# Designing a minibinder against the RelE toxin

RelE is a bacterial toxin that halts translation by cutting messenger RNA on the ribosome. The target here was a RelE from Pseudomonadota, possibly a single domain of it.

Target sequence: MGVEYVVEWDPKALKELRKLDGAVRLQFLKKLEERQGRPRVPGDALHGMKDCYKIKLRGAGYRLVYRVEDERIVILVLAIGKRERSLVYEQAGKR

The starting binder had 64 residues: RIRLKLLKIMVEFILYAIEGNIGKFKKAMEKEGMSIESVKELAESMSEKNRKYIIKFIEKMEKQ

Predicted starting complex, target first:
Amino acid sequence: MGVEYVVEWDPKALKELRKLDGAVRLQFLKKLEERQGRPRVPGDALHGMKDCYKIKLRGAGYRLVYRVEDERIVILVLAIGKRERSLVYEQAGKR
Amino acid sequence: RIRLKLLKIMVEFILYAIEGNIGKFKKAMEKEGMSIESVKELAESMSEKNRKYIIKFIEKMEKQ
């Protein structure tokens, strides 16, 4: 009897998603769909960012950062980008 | 659970609405066989924030 979270998109994250190669974009969407029933994945929790988690794609070097908002039953996608120098995590923190 | 196809469709409509791209929004509707009413129904399954982008865009489009 699990609760299913709705995926909500920050507009900047949507623009980042659209810039991805189609195969990479599809992989992120598939991973998000898989997490909608249990969005809190301890192994992917982000240090210093409460309720935020990452999705990593094998071999792609990209990260997707989302926040779980239990009161609204939402997975808020905050940022998508390469892991380079923690830029994606800093951008997610500002949004 | 929301199916992967629904996530893809939602992303397309929200993005085109934010961009203000009437042509691509209508093309996406044709591709999915959706009327304005069915897009409004899909928007009801979205969060309030994302739904507002869709609804405001449809209202603008209907005035054209």

The site on RelE combined a strand, running through Val7, Glu8 and Trp9, with neighboring helices. These offered hydrophobic residues (Pro11, Leu14, Leu17, Leu26 and Leu29) among charged ones (Lys15, Arg18, Lys30 and Glu33). The binder laid its first helix across this surface, while its fourth helix and the preceding loop met the strand and Pro11.

All structures and binding effects described here were computed, and none was measured. A script chose the substitutions, making each mutant from the best design so far, called the working design.

1. Glu19Pro, applied to the starting binder, yielded a far looser predicted binder. Glu19 sat in the binder's first helix and only grazed target Arg18, yet the mutant could not be placed on RelE with confidence. Proline lacks the amide hydrogen that a helical hydrogen bond needs, so a disturbed backbone was a likelier cause than the lost contact.

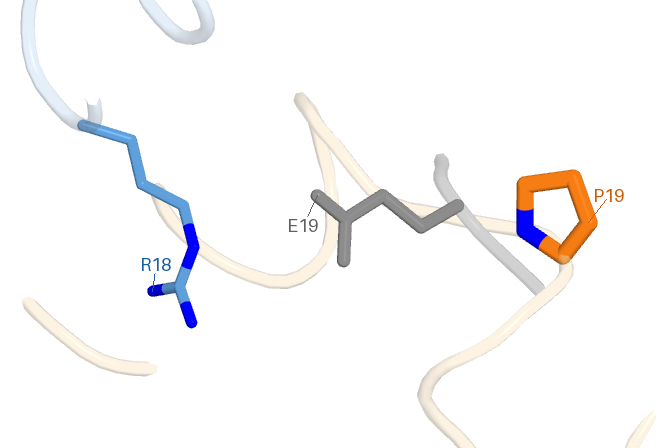
Glu19Pro is overlaid on the earlier pose, with the old side chain in gray, the new one in orange and target Arg18 in blue. In every panel, a dashed line is a polar contact in that particular model; the text goes by what most predictions agree on, which may be fewer bonds.

2. When Ile18Phe and Ser47Arg were made together, predicted recognition of RelE deteriorated sharply, and no reliable pose emerged. Binder Ile18 had rested against target Pro11, and the loop residue Ser47 had hydrogen-bonded to target Glu8. Both replacements were bulkier, and either could have spoiled the fit.

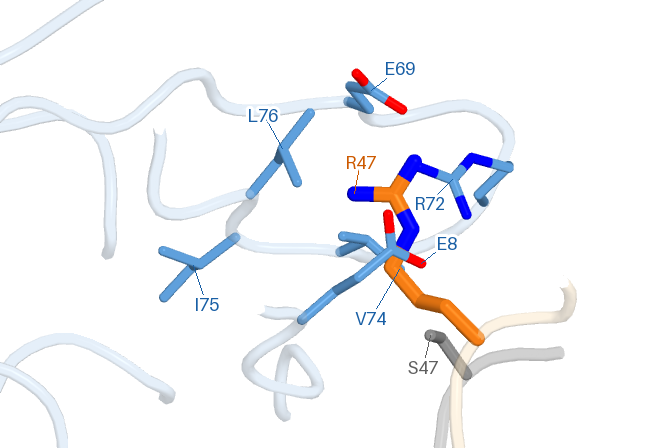
Ser47Arg is overlaid on the earlier pose near target Glu8, Glu69, Arg72 and Val74.

3. With Leu7Pro, modelled binding went down steeply. Leu7, in the binder's first helix, had packed against target Val7 and Glu33, whereas the mutant had no dependable placement. Proline probably cost that packing and also distorted the helix that carried much of the interface.

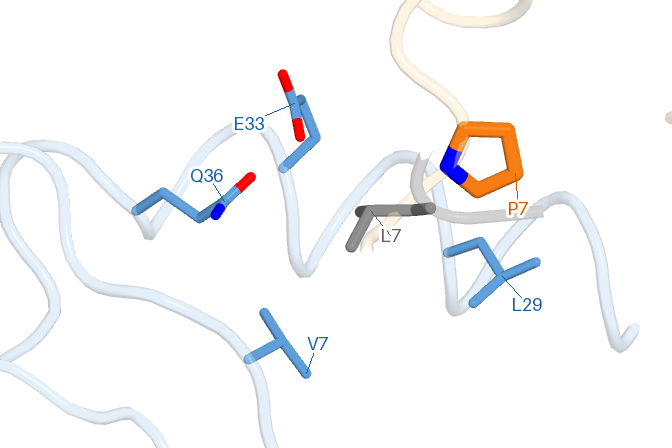
Leu7Pro is shown with target Val7, Leu29, Glu33 and Gln36.

4. Ile14Val and Ser47Arg yielded a far weaker predicted binder, with no convincing pose. Valine shortened a side chain that had leaned on target Leu14, while arginine replaced the serine bonded to target Glu8. Arginine can pair with glutamate, but it may have been too long here, or too near target Arg72. Its presence in mutant 2 as well made it a suspect, although neither mutant isolated it.

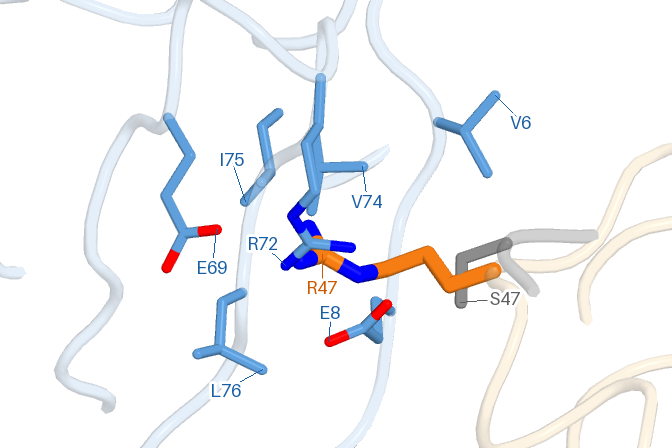
Ser47Arg is superimposed on the earlier pose beside target Val6, Glu8, Arg72 and Val74.

5. Once Arg1Asp and Ile18Arg were made, computed recognition deteriorated badly. Binder Arg1 had brushed target Glu33, and aspartate found no steady partner. The new arginine at 18 still lay against target Pro11, but binder Val11 lost target Leu14, and binder Asn50 lost both its packing on Glu8 and its hydrogen bond to the Trp9 backbone. A charge on a nonpolar patch may have shifted the binder, though Arg1Asp could have contributed.

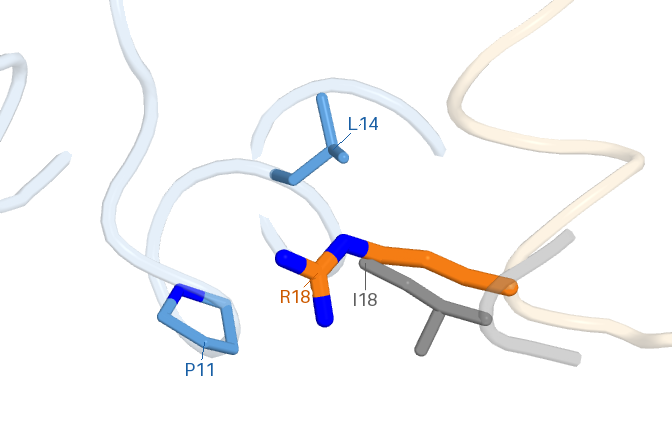
Ile18Arg is shown with target Pro11 and Leu14.

6. With Ile14Trp and Lys24Gln, predicted binding stayed about level. Tryptophan only skimmed target Leu14, where isoleucine had packed, and glutamine removed a second-helix positive charge from beside target Arg18. Binder Ile18 gained contact with target Leu14 and Lys15, and binder Glu19 with Arg18, while binder Ser47 and Asn50 stopped packing against target Glu8. Gains and losses may have cancelled, and neither substitution was kept.

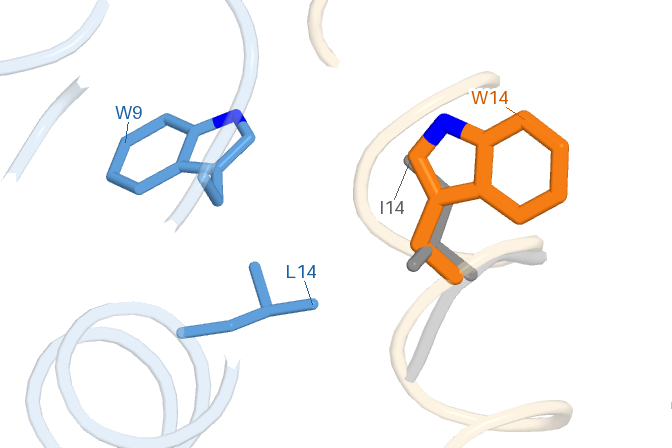
Ile14Trp is shown with target Trp9 and Leu14.

7. Asn50Tyr yielded a much looser binder in the prediction, with no trustworthy pose. From the binder's fourth helix, Asn50 had packed against target Glu8 and hydrogen-bonded to the backbone of Trp9. A small amide suits the exposed edge of a strand, and a long aromatic side chain probably could not reproduce that geometry.

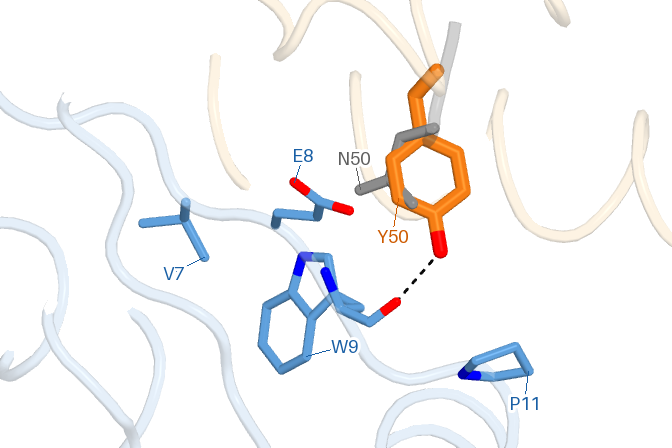
Asn50Tyr is shown with target Val7, Glu8, Trp9 and Pro11.

8. When Tyr16Ile was made, modelled recognition continued essentially unaltered. This first-helix tyrosine had only a glancing contact with target Arg18, and isoleucine had no lasting one. Binder Leu4 picked up target Glu33, while binder Val11 traded target Leu14 and Leu17 for Leu29. The packing seemed to have rearranged without net benefit, and Tyr16 stayed.

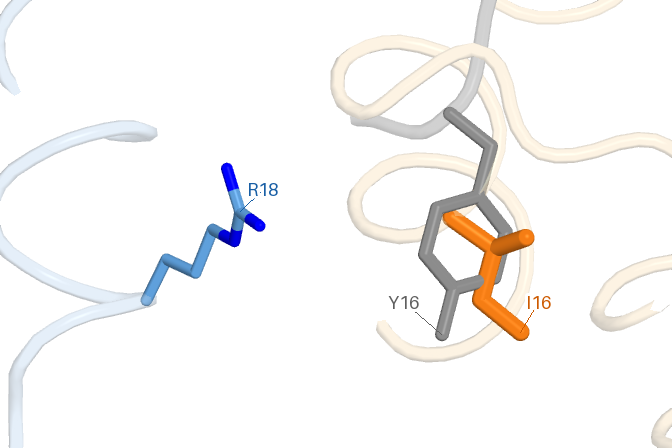
Tyr16Ile is shown with target Arg18.

9. With Ser45Asp, in the binder's third helix, expected binding went down. Serine and aspartate each made only marginal contact with target Val6, so the contacts did not explain the decline.

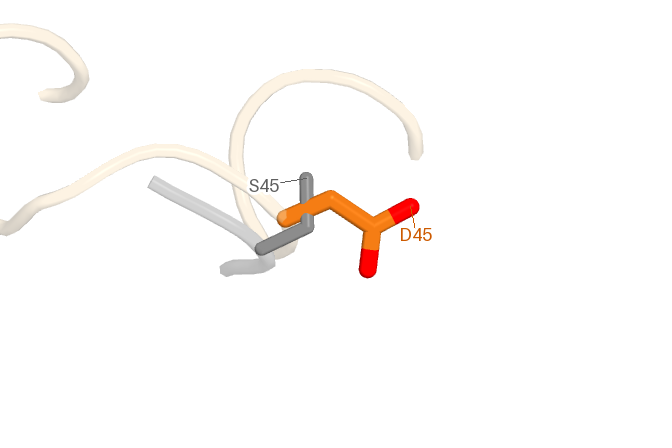
Ser45Asp is shown with no target residue close enough to draw.

10. Asn50Ile yielded a far looser predicted binder that could not be positioned reliably. Isoleucine is close to asparagine in size, but its branched, nonpolar side chain cannot hydrogen-bond to the backbone of target Trp9. Together with mutant 7, this suggested that the position needed asparagine's polarity as well as its shape.

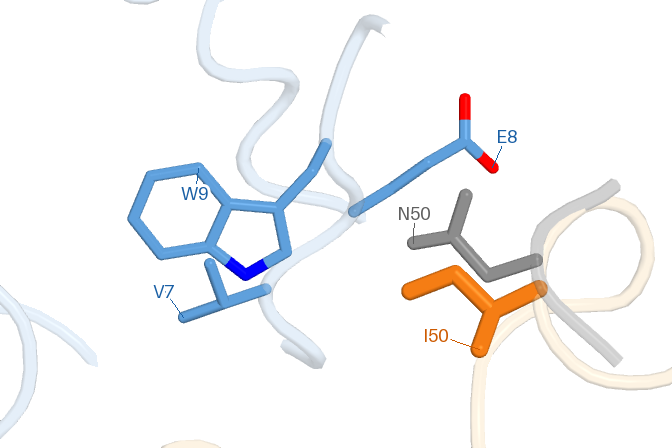
Asn50Ile is overlaid on the earlier pose beside target Val7, Glu8 and Trp9.

11. When Arg3Lys and Lys8Glu were made, predicted recognition improved. In the binder's opening loop, Arg3 had hardly reached target Glu33, whereas Lys3 packed against target Glu4 and Glu33 and formed salt bridges with both. Binder Glu8 lay against target Leu26 and Leu29, as the lysine had. The new bridges offered a plausible explanation, but the charge reversal at position 8 could also have helped. Both substitutions entered the working design.

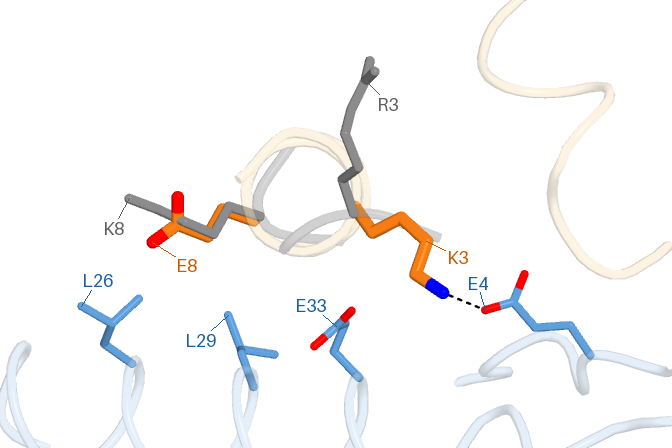
Arg3Lys and Lys8Glu are shown with target Glu4, Leu26, Leu29 and Glu33.

12. Leu7His and Glu19Asp, applied to this new working design, yielded a looser predicted binder. His7 kept leucine's contact with target Val7, exchanged Glu33 for Trp9 and Leu29, and hydrogen-bonded to Trp9. Binder Glu19 by now had a salt bridge to target Arg18, which aspartate preserved. Elsewhere, binder Asn50 gained packing on target Trp9, and binder Leu4 lost target Leu26. Burying a polar histidine may have cost more than its hydrogen bond repaid, though the shorter acid could have mattered too.

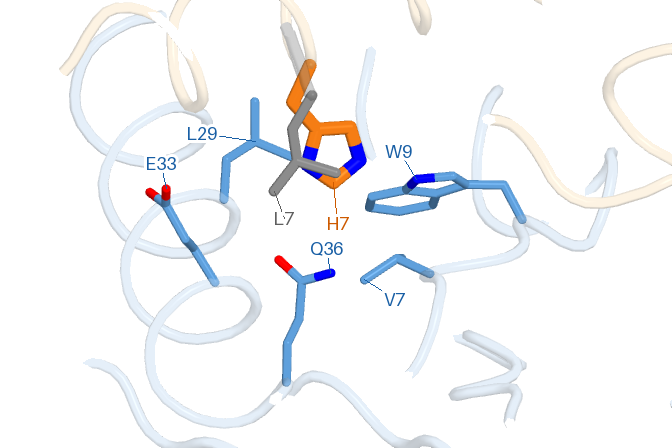
Leu7His is shown with target Val7, Trp9, Leu29, Glu33 and Gln36.

13. With Lys3His and Ile14Trp, computed binding fell a long way, leaving no credible pose. Histidine is mostly neutral and would be a poor stand-in for lysine between target Glu4 and Glu33. Tryptophan beside target Leu14 had been tolerated in mutant 6, which pointed toward Lys3His, although the surrounding sequence differed there.

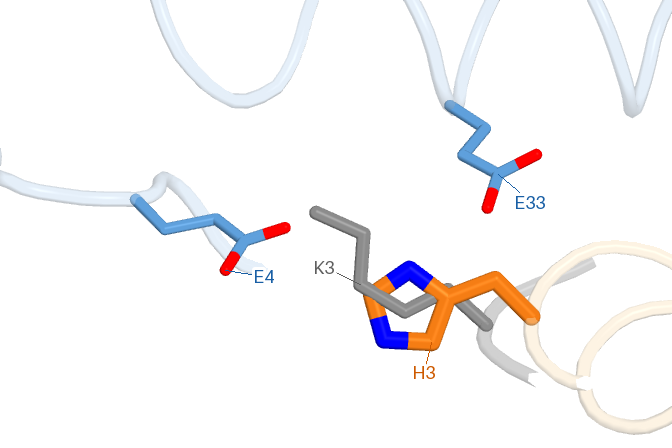
Lys3His is shown with target Glu4 and Glu33.

14. When Ile18Met was made, predicted recognition deteriorated. Both first-helix side chains packed against target Pro11, so the contacts alone gave no reason. The stiffer, branched isoleucine may simply have fitted the proline ring better than flexible methionine.

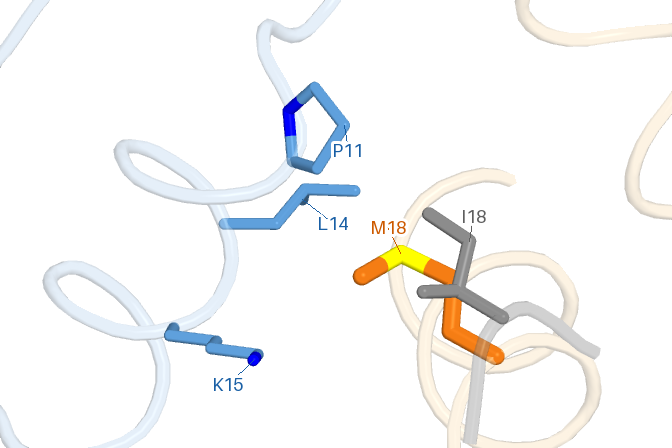
Ile18Met is shown with target Pro11, Leu14 and Lys15.

15. With Glu8Val and Asn50Leu in the binder, modelled binding went down sharply, and its placement became uncertain. Valine put a short, branched residue where glutamate had reached target Leu26 and Leu29. Leucine removed the amide that had bonded to the backbone of target Trp9. The earlier results at position 50 suggested that this loss could have been enough, leaving valine's effect unknown.

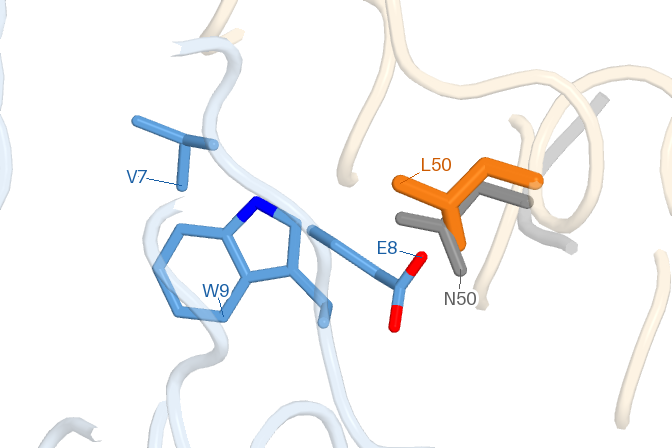
Asn50Leu is overlaid on the earlier pose beside target Val7, Glu8 and Trp9.

16. Glu19Trp and Asn50Leu yielded a far weaker predicted binder with no well-defined pose. Tryptophan could not retain the salt bridge to target Arg18, nor leucine the hydrogen bond to target Trp9. The two effects could not be separated, but the result again fitted a need for asparagine at the strand.

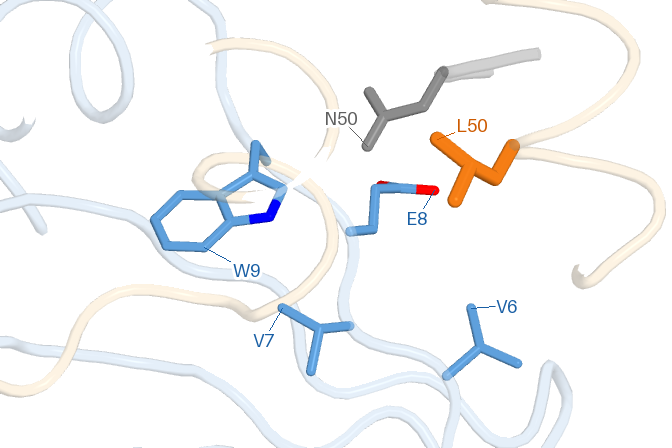
Asn50Leu is superimposed on the earlier pose near target Val6, Val7, Glu8 and Trp9.

17. Once Leu15Asn and Tyr53Trp were made, expected recognition deteriorated greatly, and no reliable complex was found. Binder Leu15 had packed against target Leu14 and Arg18, and Tyr53, in the fourth helix, against target Pro11. A short polar residue probably covered the first patch poorly, while the larger ring may have crowded the second.

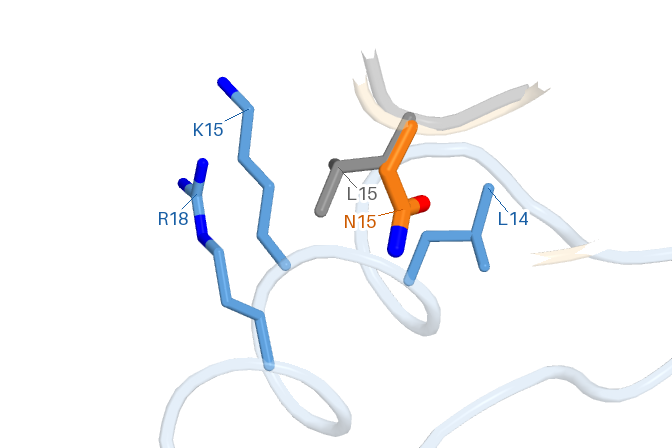
Leu15Asn is overlaid on the earlier pose beside target Leu14, Lys15 and Arg18.

18. With Leu15Tyr, predicted binding went up. Tyrosine kept leucine's contacts with target Leu14 and Arg18 and also reached target Lys15. An aromatic ring with a polar tip plausibly suited this border between a leucine and long, charged side chains. Next door, binder Tyr16 gained a hydrogen bond to target Arg18. The salt bridges from binder Lys3 to target Glu4 and from binder Glu19 to target Arg18 were lost, apparently an affordable price. Tyr15 joined the working design.

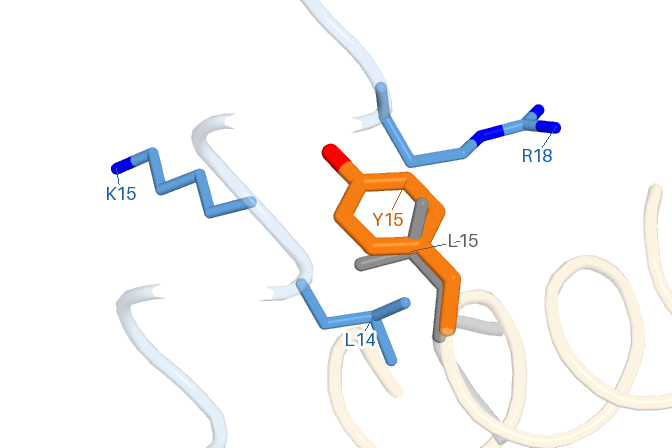
Leu15Tyr is shown with target Leu14, Lys15 and Arg18.

19. Leu4Phe and Ser47Arg yielded a far looser predicted binder that lacked a dependable pose. Binder Leu4 had nestled against target Leu26, Leu29 and Lys30, with a backbone hydrogen bond to Glu33. Phenylalanine may have been too large there, but Ser47Arg again removed the hydroxyl that bonded to target Glu8, and either could have been responsible.

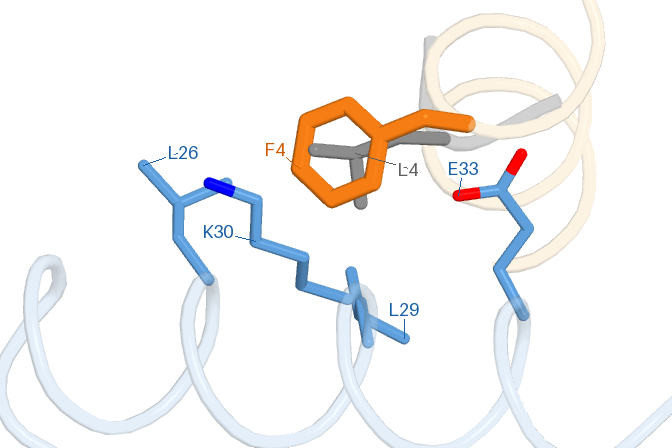
Leu4Phe is shown with target Leu26, Leu29, Lys30 and Glu33.

The best design overall was mutant 18, carrying Arg3Lys, Lys8Glu and Leu15Tyr. It was predicted to bind far better than the starting binder, and its interface was modelled with confidence.

Final sequence: RIKLKLLEIMVEFIYYAIEGNIGKFKKAMEKEGMSIESVKELAESMSEKNRKYIIKFIEKMEKQ

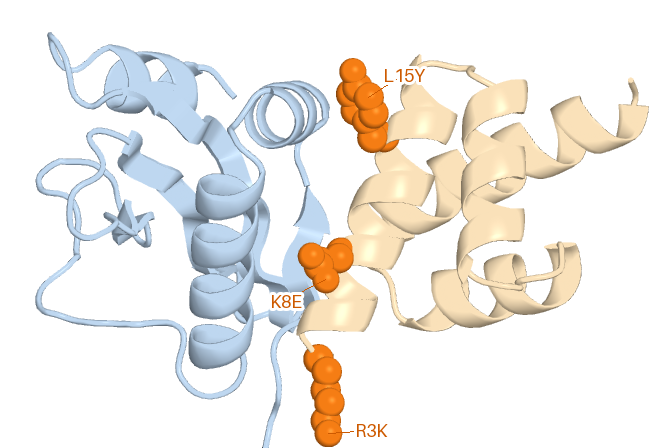
The final complex is shown with RelE in pale blue, the binder in pale orange and the side chains changed by Arg3Lys, Lys8Glu and Leu15Tyr as orange spheres.

Against RelE, the predictions favored an unbroken first helix with a largely hydrophobic face. Binder Leu4 covered target Leu26, Leu29 and Lys30, and binder Leu7 met target Val7 and Glu33. Binder Val11 lay against target Trp9, Leu14 and Leu17, binder Ile14 against target Leu14, and binder Ile18 against target Pro11, where it outperformed methionine. Beside target Lys15 and Arg18, tyrosine was preferred to leucine at binder position 15.

At the strand, the models favored small polar side chains: binder Ser47 for target Glu8 and, most clearly, binder Asn50 for the Trp9 backbone, with binder Lys49 and Tyr53 packing alongside. Binder Lys3 and Glu8 were favored as a pair, although the lysine's salt bridges were not a steady feature of the final interface. The predictions argued against proline in the first helix, aspartate at 45 and aromatic or aliphatic replacements for Asn50. Arginine at 47 also looked worth avoiding, though it was only ever tested alongside another substitution.